The target is the phage gp6-like head-tail connector protein.

Target sequence: MKMNATLFAQTKRQLDITWSDSDTDKKVKQIMSSAEGIISHQLGVKNFDFSEPGMENTLYHALCLYLWNNVELKTYYENYGELIQQTRAKHEVERMENADV

Starting minibinder: MSSEELYEELMSLADEAIEAAEEKIERVKSEEKRALYKRALDFLNDVRPNVRRDRSEDQYRRMMKIMRQFLRLLKR

Folding the sequences together gives this model.
Amino acid sequence: MKMNATLFAQTKRQLDITWSDSDTDKKVKQIMSSAEGIISHQLGVKNFDFSEPGMENTLYHALCLYLWNNVELKTYYENYGELIQQTRAKHEVERMENADV
Amino acid sequence: MSSEELYEELMSLADEAIEAAEEKIERVKSEEKRALYKRALDFLNDVRPNVRRDRSEDQYRRMMKIMRQFLRLLKR
Repeated sequence: MKMNATLFAQTKRQLDITWSDSDTDKKVKQIMSSAEGIISHQLGVKNFDFSEPGMENTLYHALCLYLWNNVELKTYYENYGELIQQTRAKHEVERMENADV
Repeated sequence: MSSEELYEELMSLADEAIEAAEEKIERVKSEEKRALYKRALDFLNDVRPNVRRDRSEDQYRRMMKIMRQFLRLLKR
């Protein structure tokens, strides 16, 4: 997966990582790749730019924070379940609206 | 409306949206559009059984807004 430099910078800021070294950057990039897969599946989207402001960005960075701190995904789903459903619904509505064109 | 009344209204809207999706799937000619409305139905079937009675009025109203959007699009 090619790294989104904007998203990488955002993620480091959200994790309060103000330094740069090879091992840290590698771990952040691995977390970002995992989060992208998980959130894309949950929202039913492909190739979404998570660096854009919105619910998707919020869900992405929250998941990165949970993964960085080794918090169980169960807790993430408990805290973000409603936002996940709202965001998934938004994408379904957009697909239906676009099909009418 | 009371919380119980909002729950019942939400469940009624969700049931109506599911019915509208099923009817739309039957009527569309395009497989592309049929697959799209099947995705919408899958979402509704995921949500409907998981609506809880212990939600806040704001949570119910947000979900009701979503169901009305689905109904508008599925019944056009």

Every structure and outcome here is computed, with no laboratory measurement behind it.

## Mutant 1: Y37S/D42Y/R62Y

Binder Tyr37 rests on target Met96, Asp42 grazes Arg88, and Arg62 forms a salt bridge with Glu82. With these mutations applied, predicted binding is roughly maintained, and the start remains the parent sequence. Ser37 only brushes the target's Val101, Tyr42 finds no steady partner, and Tyr62 lies against Gln86. Fresh contacts from binder Lys24 and Leu36 to Val101 may offset the losses.

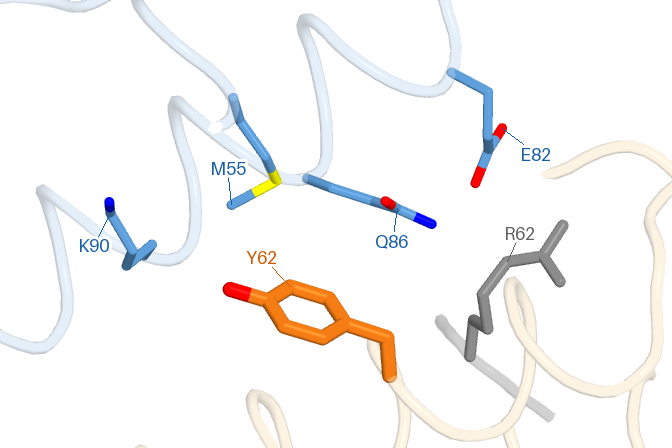
R62Y near target Glu82 and Gln86, with the old side chain gray, the new one orange and target residues blue. Throughout, dashed lines are the polar contacts of just the one model drawn; the text goes by what most predictions agree on, which may be fewer bonds.

## Mutant 2: K33E/L74I/R76V

Binder Lys33 skims target Ala99 and Leu74 touches Met96, while Arg76 hydrogen-bonds to the Met96 backbone and pairs with Asp100. Compared with the parent sequence, this mutant is predicted to reduce affinity sharply. Glu33 reaches Val101 and Ile74 keeps Met96, but Val76 holds nothing. Losing arginine's reach and hydrogen-bond donors is the likeliest cause.

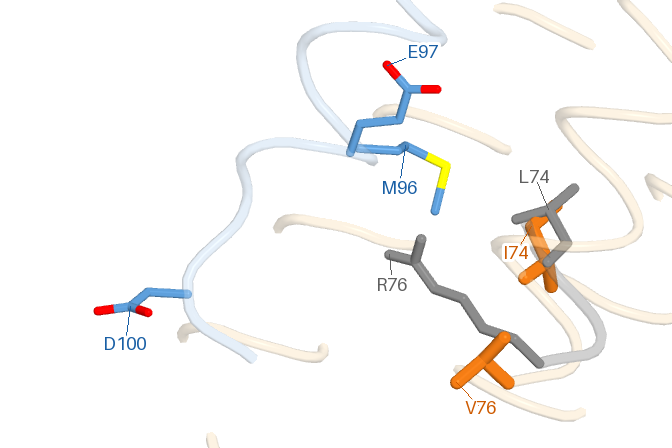
R76V and L74I beside target Met96, Glu97 and Asp100.

## Mutant 3: A40V/F43I

On the binder's second helix, Ala40 meets target Met96 and Phe43 covers Gln85, Arg88 and Ala89. The predicted consequence for complex formation is a large loss. Both new side chains touch Glu92, and binder Gln59 and Arg62 release Glu82. Two β-branched residues may fit poorly here and shift the helix.

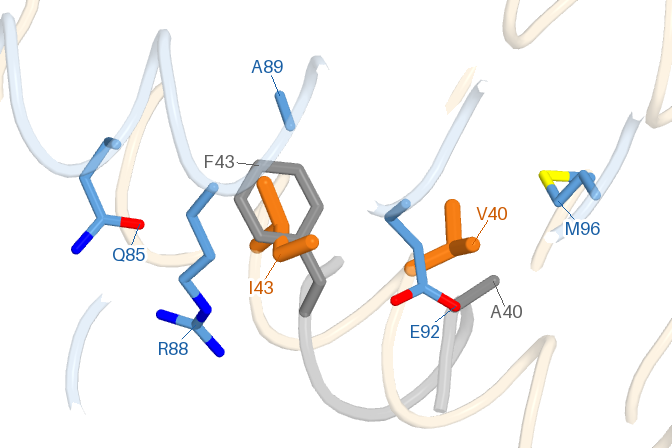
F43I and A40V with target Gln85, Arg88, Ala89, Glu92 and Met96.

## Mutant 4: F70L/L73I/R76K

Binder Phe70, on the third helix, spans target Ala89, Glu92, Val93 and Met96. Leu73 lies on Val93, Met96 and Glu97, and Arg76 holds Met96 and Asp100. As a result of the mutations, much predicted affinity is lost. Ile73 keeps its partners, but Leu70 reaches only Val93 and Lys76 makes no lasting contact. Hydrophobicity at 70 and positive charge at 76 seem insufficient without the original shapes.

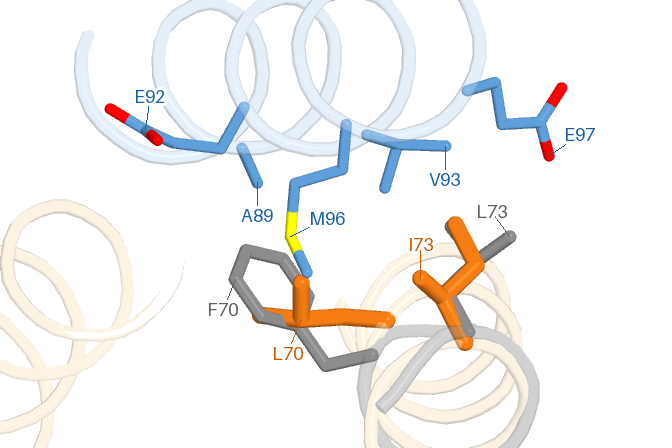
L73I and F70L against target Ala89, Glu92, Val93, Met96 and Glu97.

## Mutant 5: A40L/D42N/Q69M

Binder Ala40 sits against target Met96, while Asp42 and Gln69 just reach Arg88 and Val93, respectively. Against the parent sequence, the mutant is predicted to be far worse. The model cannot place it reliably, leaving no contacts to interpret. My guess is that leucine crowds a space suited to alanine.

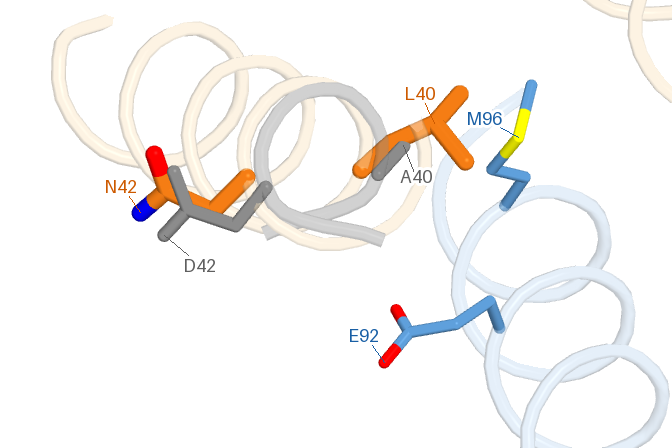
A40L and D42N near target Glu92 and Met96.

## Mutant 6: K33E/Q59N/F70P

Binder Lys33 brushes target Ala99, Gln59 hydrogen-bonds to Glu82, and Phe70 covers the patch around Val93. The modelled hold on the target becomes much looser. No dependable binding arrangement emerges. Proline is the obvious suspect, since it removes the ring and interrupts the helix's backbone hydrogen bonding.

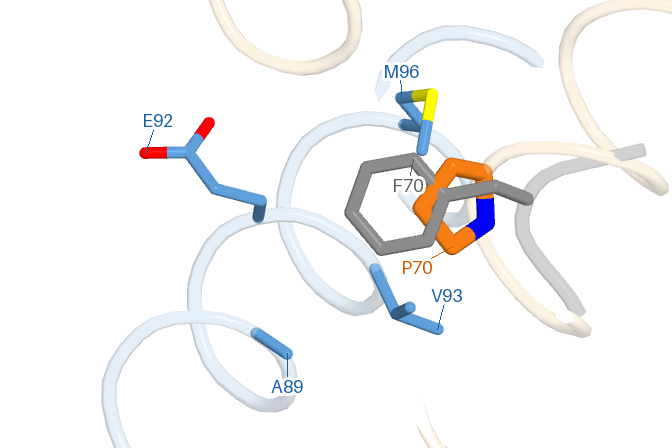
F70P laid onto the parent sequence's pose, with target Ala89, Glu92, Val93 and Met96.

## Mutant 7: F70I/L74I

Binder Phe70 and Leu74 share target Met96, with the ring extending to Ala89, Glu92 and Val93. With both mutations applied, predicted binding is reduced. Ile70 retains only Val93 and Met96. Ile74 scarcely reaches Met96, and binder Tyr37 and Ala40 leave it, so thinner packing around this methionine probably contributes.

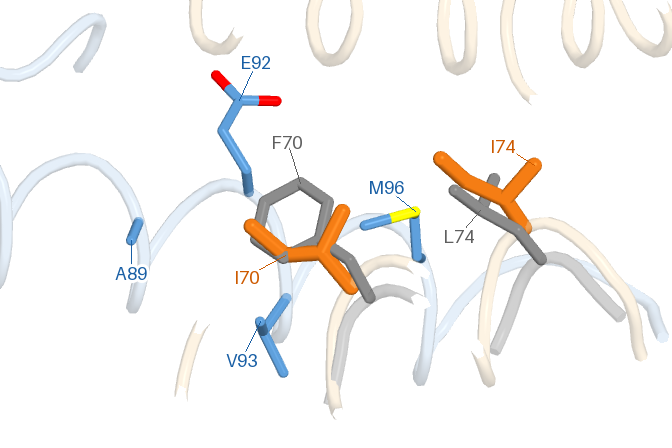
F70I and L74I with target Ala89, Glu92, Val93 and Met96.

## Mutant 8: Q69F/L73F/R76E

Binder Gln69 grazes target Val93, Leu73 lies across Val93, Met96 and Glu97, and Arg76 pairs with Asp100. These mutations are predicted to reduce affinity greatly. The binder's placement becomes uncertain. Glutamate could be repelled by the target's Glu97 and Asp100, and two added rings may crowd each other.

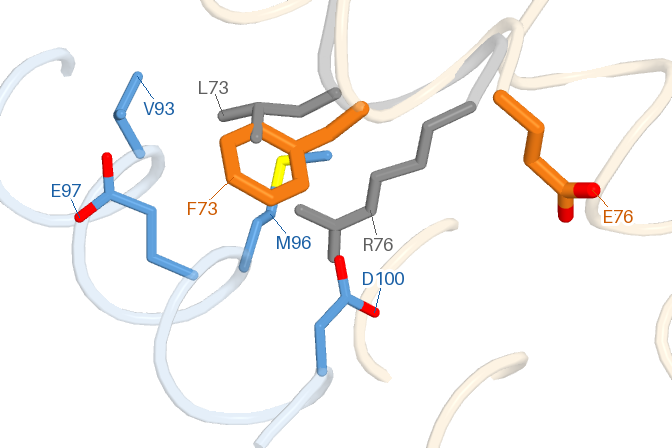
L73F and R76E near target Val93, Met96, Glu97 and Asp100.

## Mutant 9: K33T/A40L/L73M

Binder Lys33 lightly touches target Ala99, and Ala40 and Leu73 both contact Met96. For complex formation, the prediction is a heavy loss. Again the model settles on no trustworthy arrangement. Sharing A40L with mutant 5 strengthens the crowding idea without proving it.

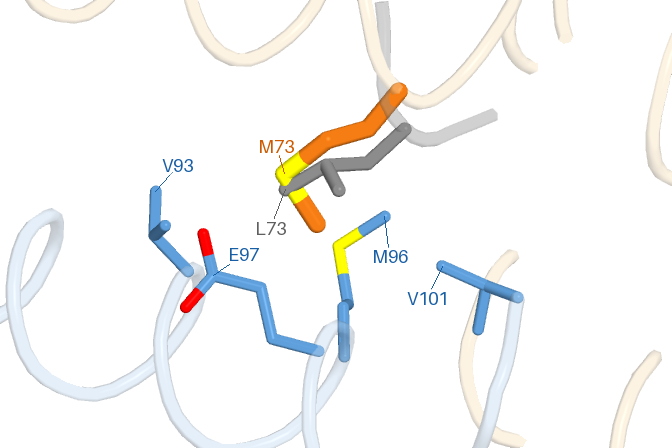
L73M beside target Val93, Met96, Glu97 and Val101.

## Mutant 10: R39S/S56T/K65T

Binder Arg39 hydrogen-bonds to the target's Gly44 backbone and pairs with Glu92, but also presses against positively charged Arg95. Ser56 and Lys65 have no steady target partners. As a result of these mutations, predicted affinity is gained, and this becomes the parent sequence.

Ser39 and the binder's Ala40 backbone both hydrogen-bond to Glu92, while neither threonine engages the target. Relieving the repulsion from Arg95 plausibly outweighs the lost salt bridges, including binder Asp46's with Arg88, though R39S is not tested alone.

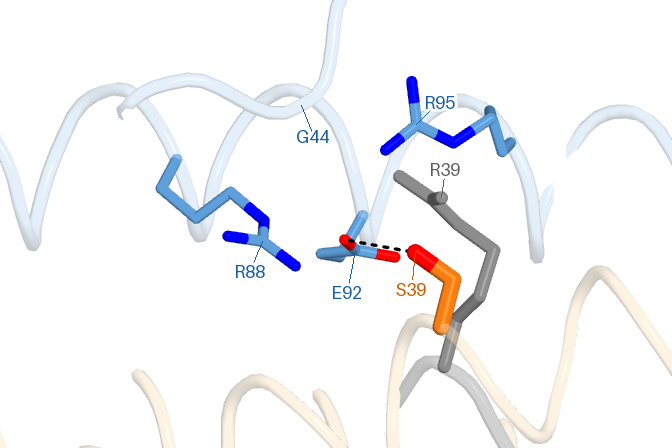
R39S among target Gly44, Arg88, Glu92 and Arg95.

## Mutant 11: Q59T/F70I

Binder Gln59 hydrogen-bonds to target Glu82, and Phe70 still stretches from Ala89 to Met96. The mutant is predicted to bind worse than the new parent sequence. Thr59 loses contact, and binder Arg55 replaces Arg62 at Glu82. As in mutant 7, Ile70 misses Ala89 and Glu92, suggesting that the ring's breadth matters.

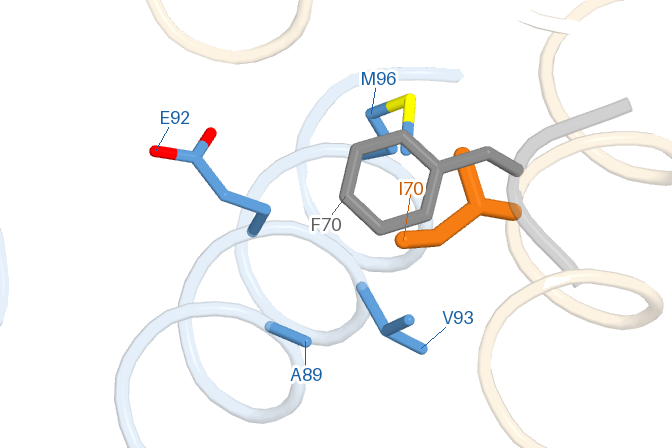
F70I against target Ala89, Glu92, Val93 and Met96.

## Mutant 12: S39R/R62H

Binder Ser39 hydrogen-bonds to target Glu92, and Arg62 pairs with Glu82. The predicted grip on the target is much looser. Arg39 recovers its old contacts, including the unfavorable approach to Arg95, and the Ala40 backbone bond disappears. His62 lies on Gln86. Since mutant 1 tolerates losing Arg62, I suspect the returning arginine, although histidine may contribute.

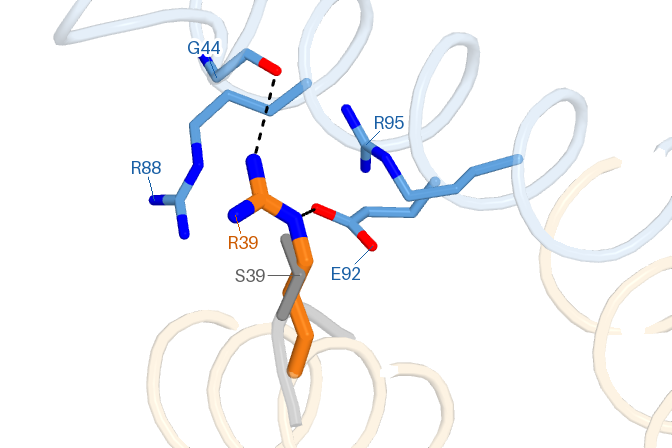
S39R with target Gly44, Arg88, Glu92 and Arg95.

## Mutant 13: R62N/L73F/R76D

Binder Arg62 pairs with target Glu82, Leu73 covers Val93, Met96 and Glu97, and Arg76 bonds to the Met96 backbone. With these mutations applied, binding is expected to fall steeply. Phe73 keeps the same partners, but Asn62 and Asp76 have none. Aspartate cannot donate arginine's hydrogen bond and brings negative charge toward an acidic stretch, which probably hurts.

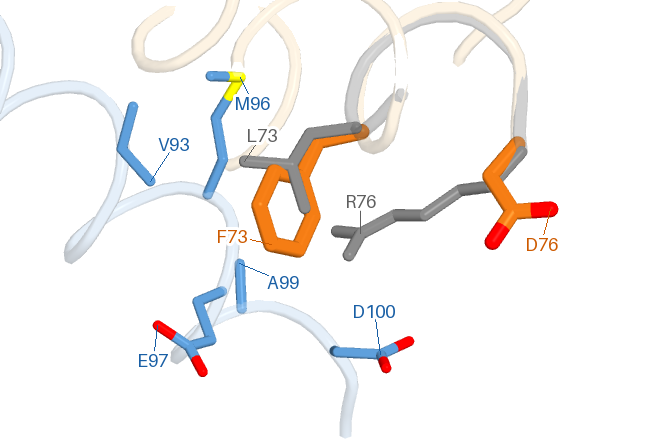
L73F and R76D near target Val93, Met96, Glu97, Ala99 and Asp100.

## Mutant 14: F43L/F70M/L74I

Binder Phe43 rests on target Arg88 and Ala89, Phe70 spans Ala89 to Met96, and Leu74 meets Met96. Compared with the parent sequence, the mutant is predicted to lose affinity. Leu43 and Ile74 keep their partners, but Met70 gives up Ala89 and Glu92, and binder Ala40 loses Glu92 and Met96. Flexible aliphatic chains appear to fill this space less well than rings.

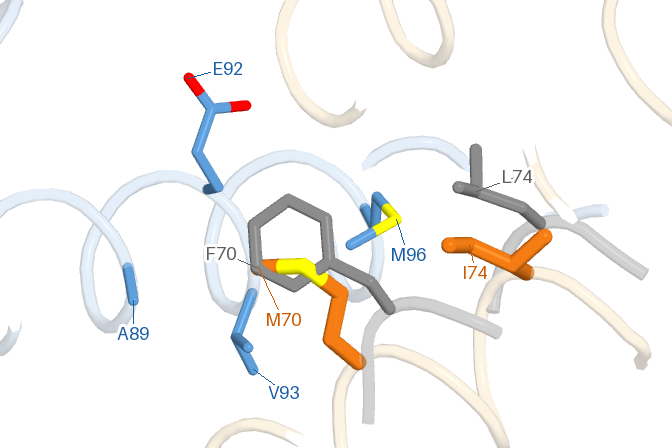
F70M and L74I beside target Ala89, Glu92, Val93 and Met96.

## Mutant 15: A14I/Q59F

Binder Ala14, on the first helix, has no steady target contact, while Gln59 hydrogen-bonds to target Glu82. The predicted consequence for complex formation is a gain, and this becomes the parent sequence.

Phe59 lies across Glu82 and Gln85, whose methylene groups can support a ring despite their polar tips. Binder Asn50 also gains Gln85 and Leu36 gains Ala99, while Ser39 and Ala40 lose their bonds to Glu92. Broader packing is the likely benefit, though Ile14, still without target contact, could help through the binder's fold.

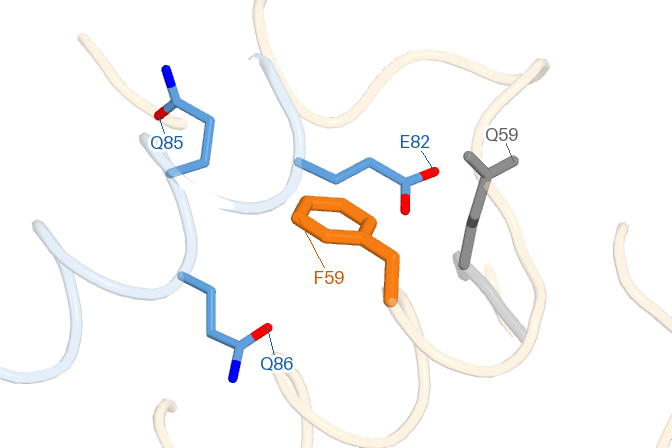
Q59F with target Glu82, Gln85 and Gln86.

## Mutant 16: V47I/M63Q/R76F

Binder Val47 skims target Gln85, and Met63 rests on Gln86 and Ala89. Arg76 now bonds to the backbones of Met96 and Ala99 and touches Val101. As a result of the mutations, predicted affinity drops greatly. Ile47 makes fuller contact with Gln85, but Gln63 only grazes Glu82 and Gln85, and Phe76 disengages. Losing both the methionine packing and the backbone bonds probably explains it.

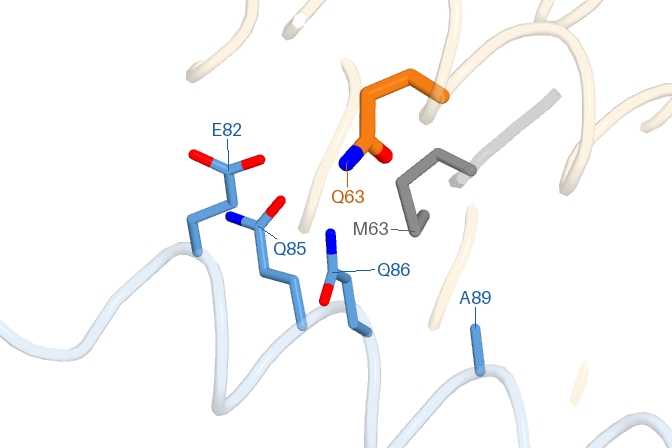
M63Q near target Glu82, Gln85, Gln86 and Ala89.

## Mutant 17: E32K/N50I

Binder Glu32 has no steady target partner, and Asn50 lies against target Gln85. The mutant is predicted to be far worse than the parent sequence. Lys32 makes no contact and Ile50 keeps Gln85, but binder Phe59 leaves Gln85 and Thr56 loses its packing on Glu82. Isoleucine may displace these neighbors, though the contacts hardly explain so large a drop.

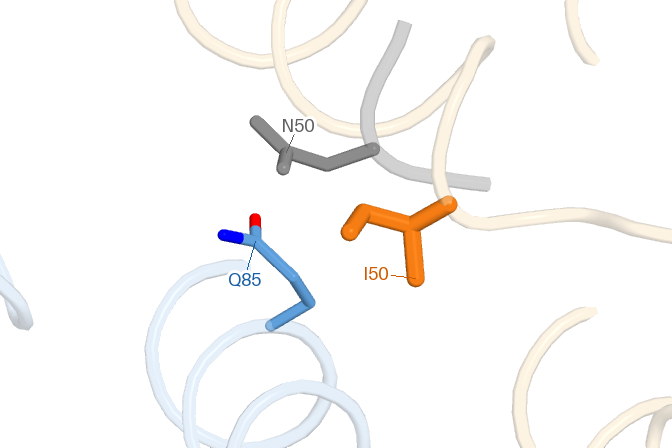
N50I beside target Gln85.

## What the target wants

The best predicted binder is mutant 15, carrying A14I/R39S/S56T/Q59F/K65T relative to the start.

Final sequence: MSSEELYEELMSLIDEAIEAAEEKIERVKSEEKRALYKSALDFLNDVRPNVRRDRTEDFYRRMMTIMRQFLRLLKR

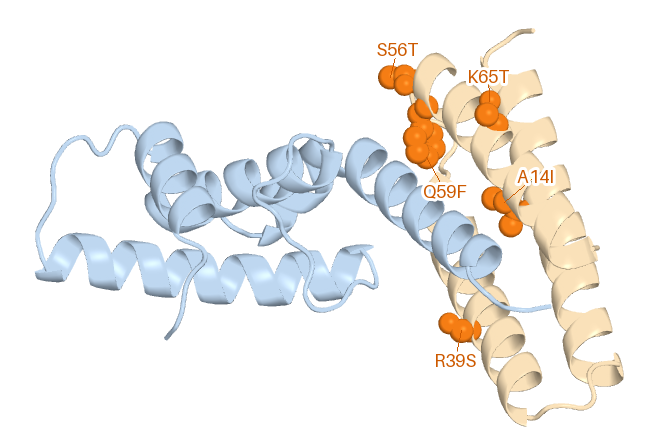
The final complex, with the target pale blue, the binder pale orange and side chains differing from the start as orange spheres.

The predictions favor broad packing along the target's helix from Glu82 to Glu97, supplied by the binder's second and third helices. Binder Phe59 covers Glu82 and Gln85, Met63 covers Gln86 and Ala89, and Phe43 covers Arg88, Ala89 and Glu92. Phe70 spans Glu92, Val93 and Met96, with Leu36, Tyr37 and Leu73 also surrounding that methionine. Rings are favored at 43, 59 and 70, and nonpolar side chains at 63 and 73.

Polar contacts secure the ends, with binder Thr56 hydrogen-bonding to target Glu82 and Arg76 to the backbones of Met96 and Ala99. Binder position 39 seems best small and uncharged, and its serine ends up hydrogen-bonded to target Arg95.

The predictions disfavor positive charge at binder position 39, bulk at 40, aliphatic residues or proline at 70, and every replacement tried for Arg76, including lysine. Because the mutations always come in combinations, each of these preferences remains an inference.